Scientist: The target is DNA-directed RNA polymerase subunit Rpo4 from Candidatus Pacearchaeota: MIIKESKPISMIEADSILEKKKESKEEKIKEVRRYIKKFVRIKKEDAVKIREELSKLDIIKLNDTHITKILDLVPMDAEDLRKIFANEAISLNQEEINKILNVTSKIKVKQ

The starting design is a 77-residue minibinder: NPNRKLSPREAEENYQRTLEMRIYLQTAVNEKTGREYMRIVIPYKPGAKKAAEKLKKALAILLEGEPIPVVVELVEQ

Folding the sequences together gives this model.
Amino acid sequence: MIIKESKPISMIEADSILEKKKESKEEKIKEVRRYIKKFVRIKKEDAVKIREELSKLDIIKLNDTHITKILDLVPMDAEDLRKIFANEAISLNQEEINKILNVTSKIKVKQ
Amino acid sequence: NPNRKLSPREAEENYQRTLEMRIYLQTAVNEKTGREYMRIVIPYKPGAKKAAEKLKKALAILLEGEPIPVVVELVEQ
Repeated sequence: MIIKESKPISMIEADSILEKKKESKEEKIKEVRRYIKKFVRIKKEDAVKIREELSKLDIIKLNDTHITKILDLVPMDAEDLRKIFANEAISLNQEEINKILNVTSKIKVKQ
Repeated sequence: NPNRKLSPREAEENYQRTLEMRIYLQTAVNEKTGREYMRIVIPYKPGAKKAAEKLKKALAILLEGEPIPVVVELVEQ
């Protein structure tokens, strides 16, 4: 097996992929989407915009895997943001934290 | 940490599971046939095993009978 491409995705991005599959709207698709939506906290439109904004921050430490976790967890304070980096040898400084939280503060978290 | 329709306990559990699993969408090649296919890979830490298994099972049900194969794989970390 040869892997040509590998891309991390968030739960809301996975839901968006399922939404685009066949309008057949099989009960199976609804069941999968129902499970995934338990992990989704933001709207699809916000996820697209915020992923772009996070990618444009000049933060070398912030990779695509971190960005997908930010989309899933929607950290609103430094404590929650640091949990995303907890198992890594790097740490964010206060400026980096502030830049990321400035982006995530724009998100309206779904109830 | 409320999501709509979840209790506070359920929301906290889902938050923890989200920290402990990931999803990767891959384009793979079958070396014997040369054909491309899609893989959904779910790396997970042991605490998220049940959540990852449920996600795999749900996705496998969705993919039954599809003419283009999509493989769902769990990877414990």

What does the site offer?

Colleague: The target presents an N-terminal strand, roughly Ile2 to Pro8, and helices where hydrophobic residues such as Val32, Tyr35, Phe39 and Leu73 lie among charged ones. The structures and the direction of each binding change are computed, and none is confirmed by measurement. Each variant is compared with the template, the best design so far.

Scientist: What does Lys45 to Pro do, in a binder loop?

Colleague: It is expected to leave affinity about the same, so Lys45 stays. Proline restricts the backbone, but neither version is placed reliably on the target, which leaves no contacts to compare.

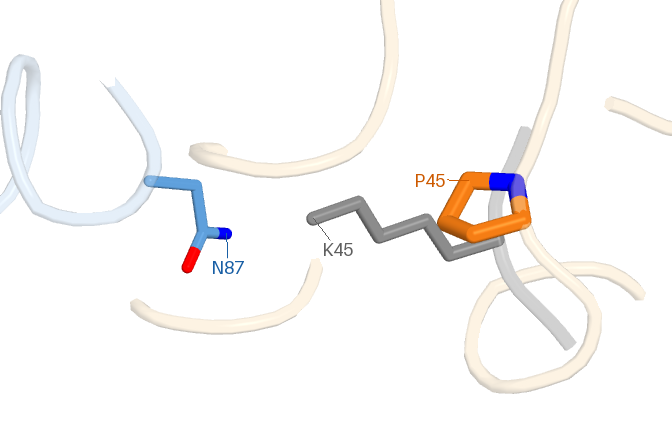
Lys45 to Pro is shown with target Asn87, the old side chain in gray, the new in orange and the target in blue. The close-ups each come from a single predicted structure, whose polar contacts are dashed; the text counts only contacts that most of the models share.

Scientist: And Gln26 to Leu, in the binder's first strand?

Colleague: That is expected to hurt, and it is dropped. Leucine gives up a hydrogen-bonding amide, though with both poses uncertain I can't point to a lost partner.

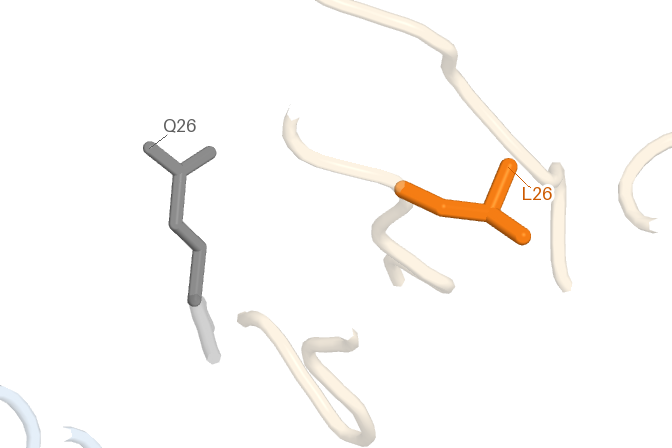
Gln26 to Leu is shown with the old binder overlaid on the new pose and no target residue near enough to draw.

Scientist: What about Asn1 to Tyr at the binder's N-terminus, Val29 to Trp in its first strand and Ala51 to Val in its second helix?

Colleague: Together they are expected to reduce affinity, so the start remains the template. All add bulk, but without a dependable pose the cause is unclear.

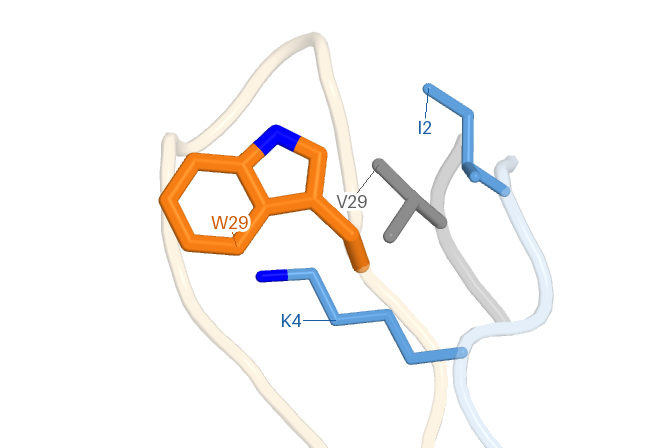
Val29 to Trp is shown with target Ile2 and Lys4.

Scientist: How about Thr18 to Arg in the first helix, with Arg22 to Gln and Tyr24 to Phe in the first strand?

Colleague: This variant is expected to enhance affinity greatly and becomes the template. The binder now has a well-defined placement. Its Arg18 lies against target Phe39, Asp72 and Leu73, its Gln22 meets target Thr65, and its Phe24 rests on target Pro8. Arginine's long chain and positive tip plausibly suit that hydrophobic and acidic patch, but no single mutation can take the credit.

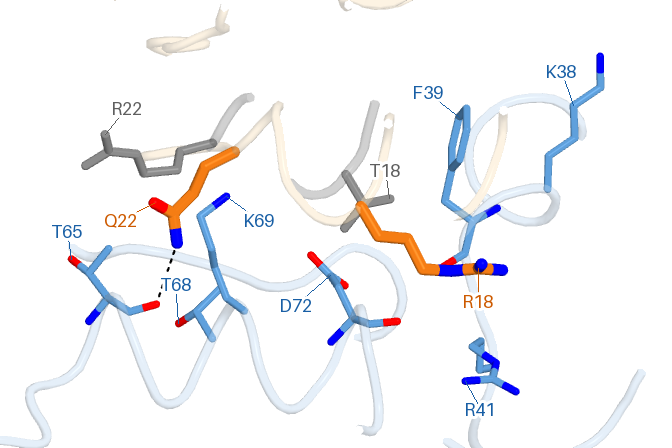
Thr18 to Arg and Arg22 to Gln are shown with target residues including Phe39, Thr65, Lys69 and Asp72.

Scientist: What happens with Ile61 to Glu, in the second helix?

Colleague: It is expected to help and is carried forward. Isoleucine sits against target Lys28 and Val32, whereas glutamate only grazes Lys28. Binder Leu6 and Arg18 gain hydrogen bonds to the target's terminal Gln111, while some helix packing disappears, along with a salt bridge from binder Glu64 to target Lys28. An acid may suit this lysine-rich stretch, but the contacts give no clear explanation.

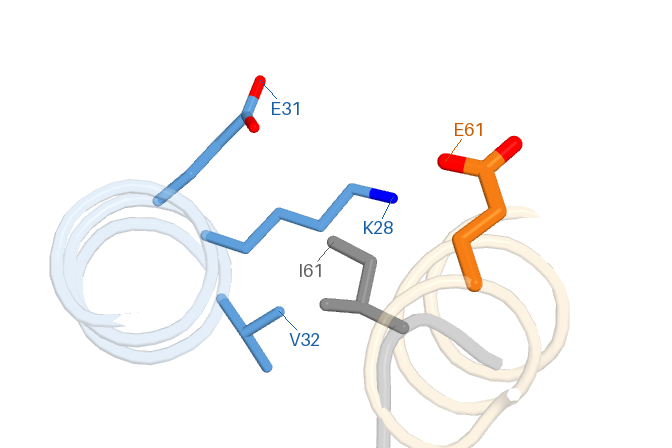
Ile61 to Glu is shown with target Lys28, Glu31 and Val32.

Scientist: And Val29 to Ser, in the first strand?

Colleague: No real change in affinity is expected, and the template keeps valine. Serine loses the packing against target Lys4 but preserves the hydrogen bond to target Ile2. That bond joins backbone to backbone, which may be why a smaller side chain is tolerated.

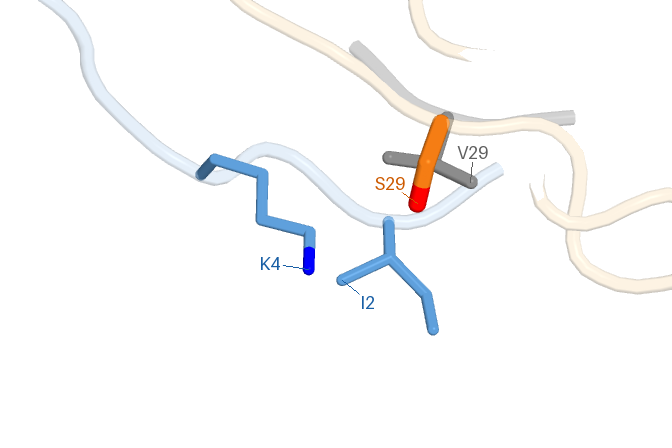
Val29 to Ser is shown with target Ile2 and Lys4.

Scientist: What about Gln26 to Val, on the same strand?

Colleague: It is expected to reduce affinity sharply, so Gln26 stays. Glutamine fits against target Ile3 and Ser6 and hydrogen-bonds to the serine. Valine holds no lasting contact, and the binder adopts a different pose. Since leucine also fares worse here, the polar amide seems to matter.

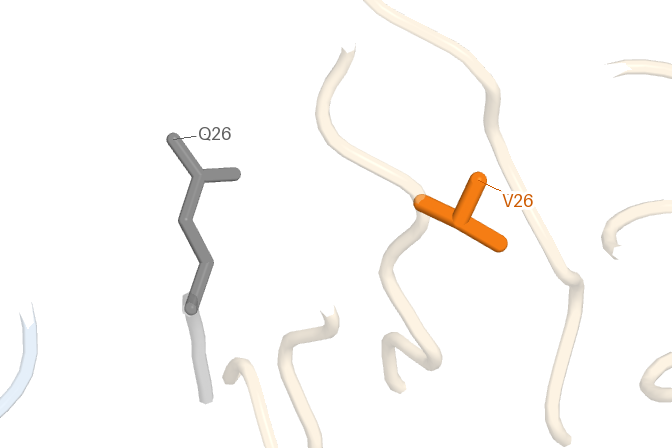
Gln26 to Val is shown with the old binder overlaid on the new pose and no target residue within drawing range.

Scientist: How does Ala58 to Leu fare, in the second helix?

Colleague: This mutation is expected to enhance affinity and joins the template. Alanine only brushes target Val32, while leucine reaches target Glu31 and Tyr35. The longer hydrophobic side chain probably fills space between the helices. The backbone of binder Arg18 also gains a hydrogen bond to target Lys69.

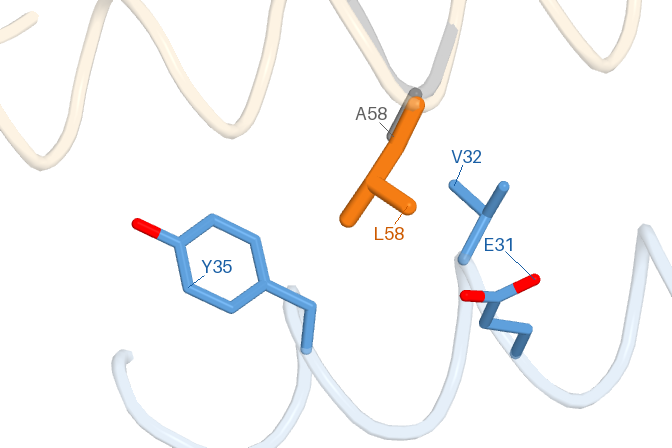
Ala58 to Leu is shown with target Glu31, Val32 and Tyr35.

Scientist: What of Leu19 to Ile in the first helix, Leu63 to Gln in the second and Glu66 to Arg in the following loop?

Colleague: They are expected to hurt badly, and none is kept. Binder Ile19 retains target Leu73 and Lys83 but loses Ile84, and binder Gln63 gives up a faint contact with target Lys25. Binder Arg66 relieves a like-charge pairing with target Glu23 but forfeits the salt bridge to target Lys25. Contacts with target Tyr35 also fall away, so either packing or charge could be responsible.

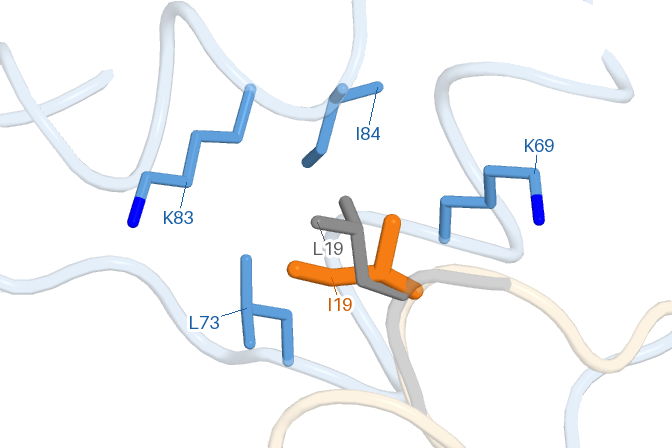
Leu19 to Ile is shown with target Lys69, Leu73, Lys83 and Ile84.

Scientist: And Arg17 to Ala in the first helix, Phe24 to Tyr in the first strand and Glu64 to Lys in a loop?

Colleague: The combination is expected to help and becomes the template. Binder Tyr24 still covers target Pro8 and adds a hydrogen bond to target Thr65. Binder Ala17 touches target Phe39 as arginine does, and binder Lys64 keeps the backbone bond to target Lys25. Elsewhere, binder Asn14 reaches target Phe39 and binder Gln22 bonds to the backbone of target Ile9, while the contacts with target Gln111 vanish. This variant can't separate those contributions.

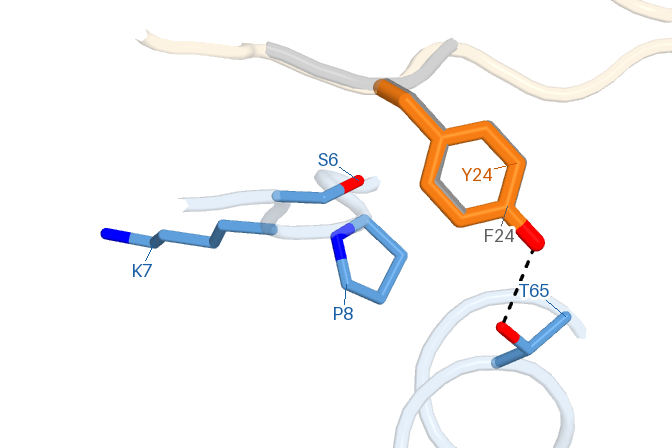
Phe24 to Tyr is shown with target Ser6, Lys7, Pro8 and Thr65.

Scientist: What about Arg18 to Glu in the first helix, with Ala51 to Ile and Lys54 to Val in the second?

Colleague: That set is expected to reduce affinity greatly and is discarded. Binder Glu18 forms a salt bridge with target Arg41, but loses arginine's hydrogen bonds to the backbone of target Lys38 and Phe39 and its contact with target Asp72. Binder Ile51 trades a backbone bond to target Tyr35 for contact with target Phe39, while binder Val54 stays against that tyrosine. Binder Tyr15 also loses its hydrogen bonds to the target. The new salt bridge apparently can't offset the combined losses.

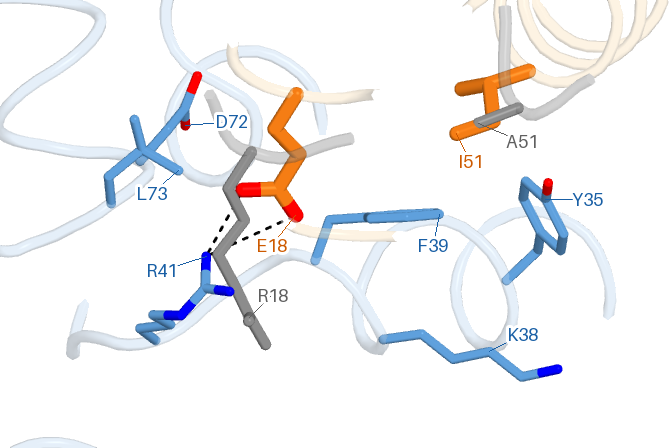
Arg18 to Glu and Ala51 to Ile are shown with target residues including Tyr35, Phe39, Arg41 and Asp72.

Scientist: What does Leu58 to Ser do, in the second helix?

Colleague: It is expected to hurt severely, so leucine stays. Serine touches target Lys28 in place of Glu31 and Tyr35, and binder Arg18, Tyr24 and Ala51 lose hydrogen bonds to target Lys38, Thr65 and Tyr35, respectively. This suggests that leucine's hydrophobic bulk helps seat the wider interface.

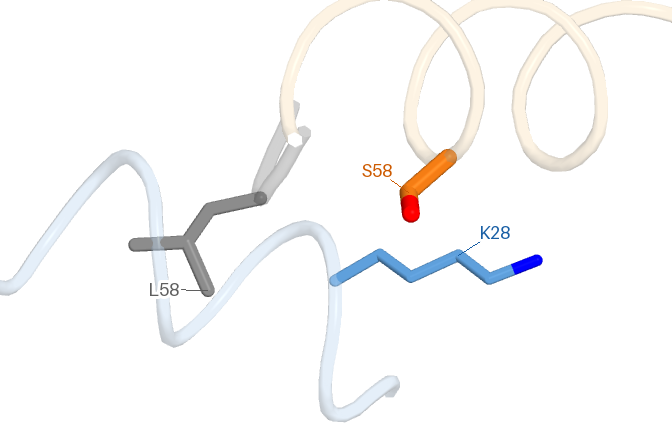
Leu58 to Ser is shown with target Lys28, the old binder overlaid on the new pose.

Scientist: And Tyr24 to Phe alone, in the first strand?

Colleague: Affinity is expected to hold about steady, and Tyr24 remains. Phenylalanine can't hydrogen-bond to target Thr65, but it lies against target Lys7 and Pro8. The hydroxyl looks dispensable, so the earlier gain with Tyr24 probably owes more to the accompanying mutations at binder positions 17 and 64.

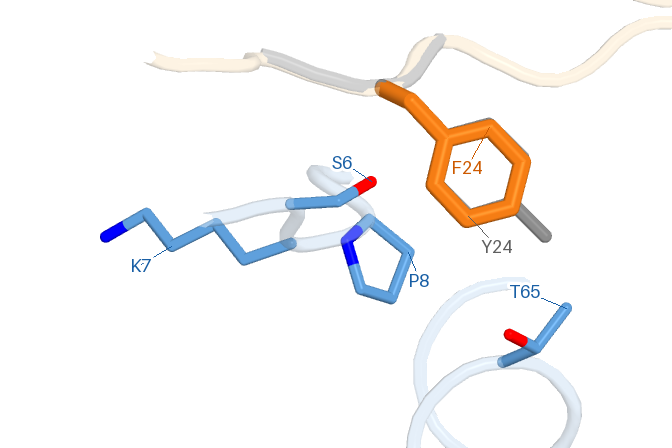
Tyr24 to Phe is shown with target Ser6, Lys7, Pro8 and Thr65.

Scientist: How about Tyr37 to Lys, in the second strand?

Colleague: It is expected to make little difference and isn't adopted. Tyrosine rests on target Met1, which lysine hardly reaches. Binder Arg39 picks up target Ile3, perhaps compensating.

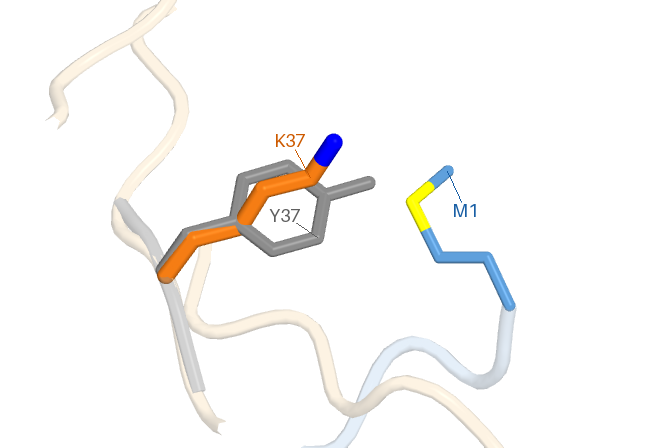
Tyr37 to Lys is shown with target Met1.

Scientist: What about Tyr15 to Glu in the first helix, Leu25 to His in the first strand and Glu61 to Asp in the second helix?

Colleague: Predicted affinity barely moves, so the template stands. Binder Glu15 exchanges tyrosine's contacts with target Leu73, Asp80 and Lys83 for a salt bridge to target Arg41. Binder His25 preserves the backbone pairing with target Lys7 and the contact with target Ile9, and binder Asp61 gains a backbone bond to target Lys28. Gains and losses may cancel.

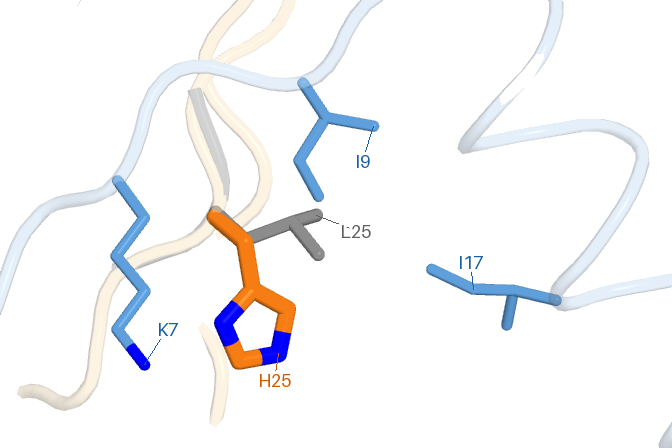
Leu25 to His is shown with target Lys7, Ile9 and Ile17.

Scientist: And Tyr15 to Arg in the first helix, Glu36 to Lys in the second strand and Leu58 to Tyr in the second helix?

Colleague: These are expected to reduce affinity steeply and are left behind. Binder Arg15 forms a salt bridge with target Asp80 but sits near the like-charged target Lys83. Binder Lys36 loses the bridge to target Lys4, and binder Tyr58 makes no stable contact. The ring may be too large for leucine's place, though the other mutations could share the blame.

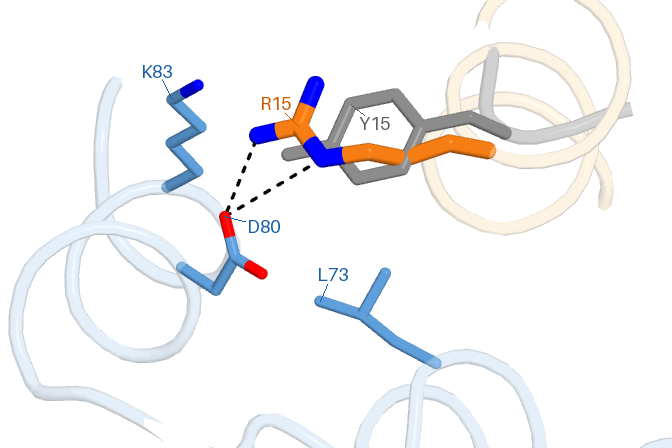
Tyr15 to Arg is shown with target Leu73, Asp80 and Lys83.

Scientist: What happens with Gln22 to Trp, in the first strand?

Colleague: It is expected neither to help nor to hurt, so glutamine stays. A hydrogen bond to the backbone of target Ile9 gives way to packing against target Lys69, apparently an even trade.

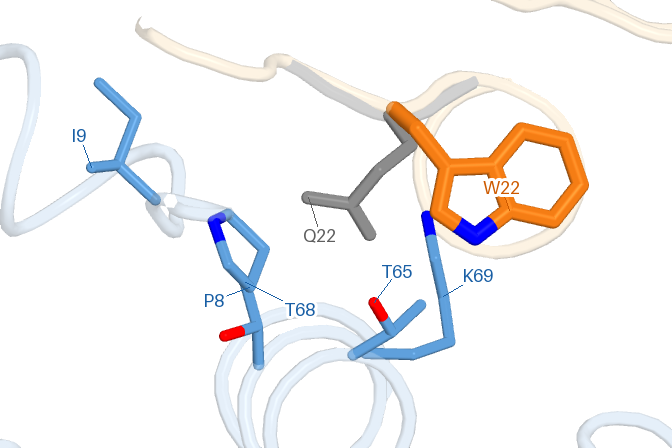
Gln22 to Trp is shown with target residues including Ile9, Thr65 and Lys69.

Scientist: And Glu36 to Thr, in the second strand?

Colleague: The expected affinity is much the same, and Glu36 is retained. Threonine loses the salt bridge to target Lys4, while binder Leu6 regains target Gln111. That bridge seems to contribute little, as is common for charge pairs on protein surfaces.

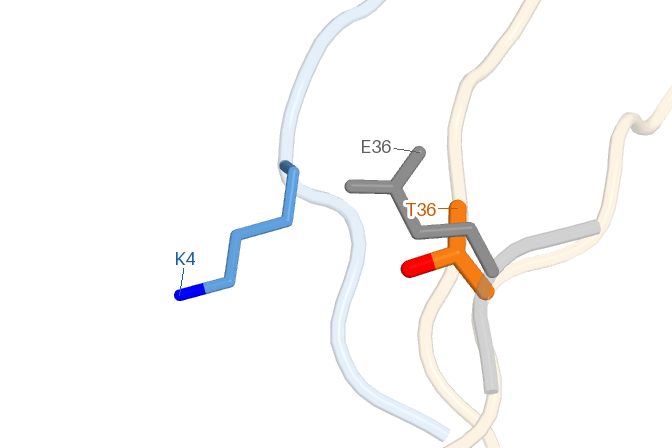
Glu36 to Thr is shown with target Lys4.

Scientist: Which design comes out best overall?

Colleague: The one carrying Arg17 to Ala, Thr18 to Arg, Arg22 to Gln, Ala58 to Leu, Ile61 to Glu and Glu64 to Lys, with position 24 back at tyrosine. Together these are expected to enhance affinity greatly over the start, and the interface is predicted with confidence. Its sequence is: NPNRKLSPREAEENYQARLEMQIYLQTAVNEKTGREYMRIVIPYKPGAKKAAEKLKKLLAELLKGEPIPVVVELVEQ

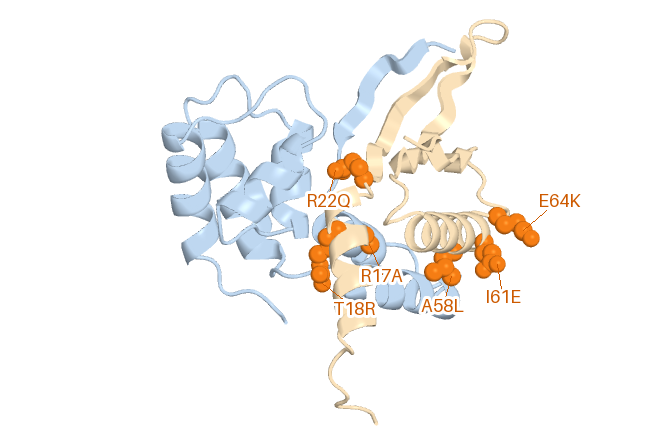
The whole final complex is shown with the target in pale blue, the binder in pale orange and the side chains that differ from the start as orange spheres.

Scientist: So what does this target want from a binder?

Colleague: The predictions favor a strand that pairs with the target's N-terminal segment through the backbone of binder positions 23, 25, 27 and 29, with helices covering target Tyr35, Phe39 and Leu73. The clearest side-chain preferences are binder Gln26, whose amide meets target Ser6, and a medium-sized hydrophobic residue, binder Leu58, against target Tyr35. Glutamate is also preferred to isoleucine at binder position 61.

Binder Arg18 near target Phe39 and Asp72, binder Leu19 against target Ile84 and binder Glu66 opposite target Lys25 look worth keeping, though that evidence comes from combined mutations. Binder position 24 accepts either phenylalanine or tyrosine over target Pro8, and the binder tolerates Trp22, Ser29, Thr36 or Lys37.

The predictions argue against aliphatic residues at binder position 26 and small ones at 58. More tentatively, they also disfavor a bulky aromatic at 58 and charge reversals at 18 or 66.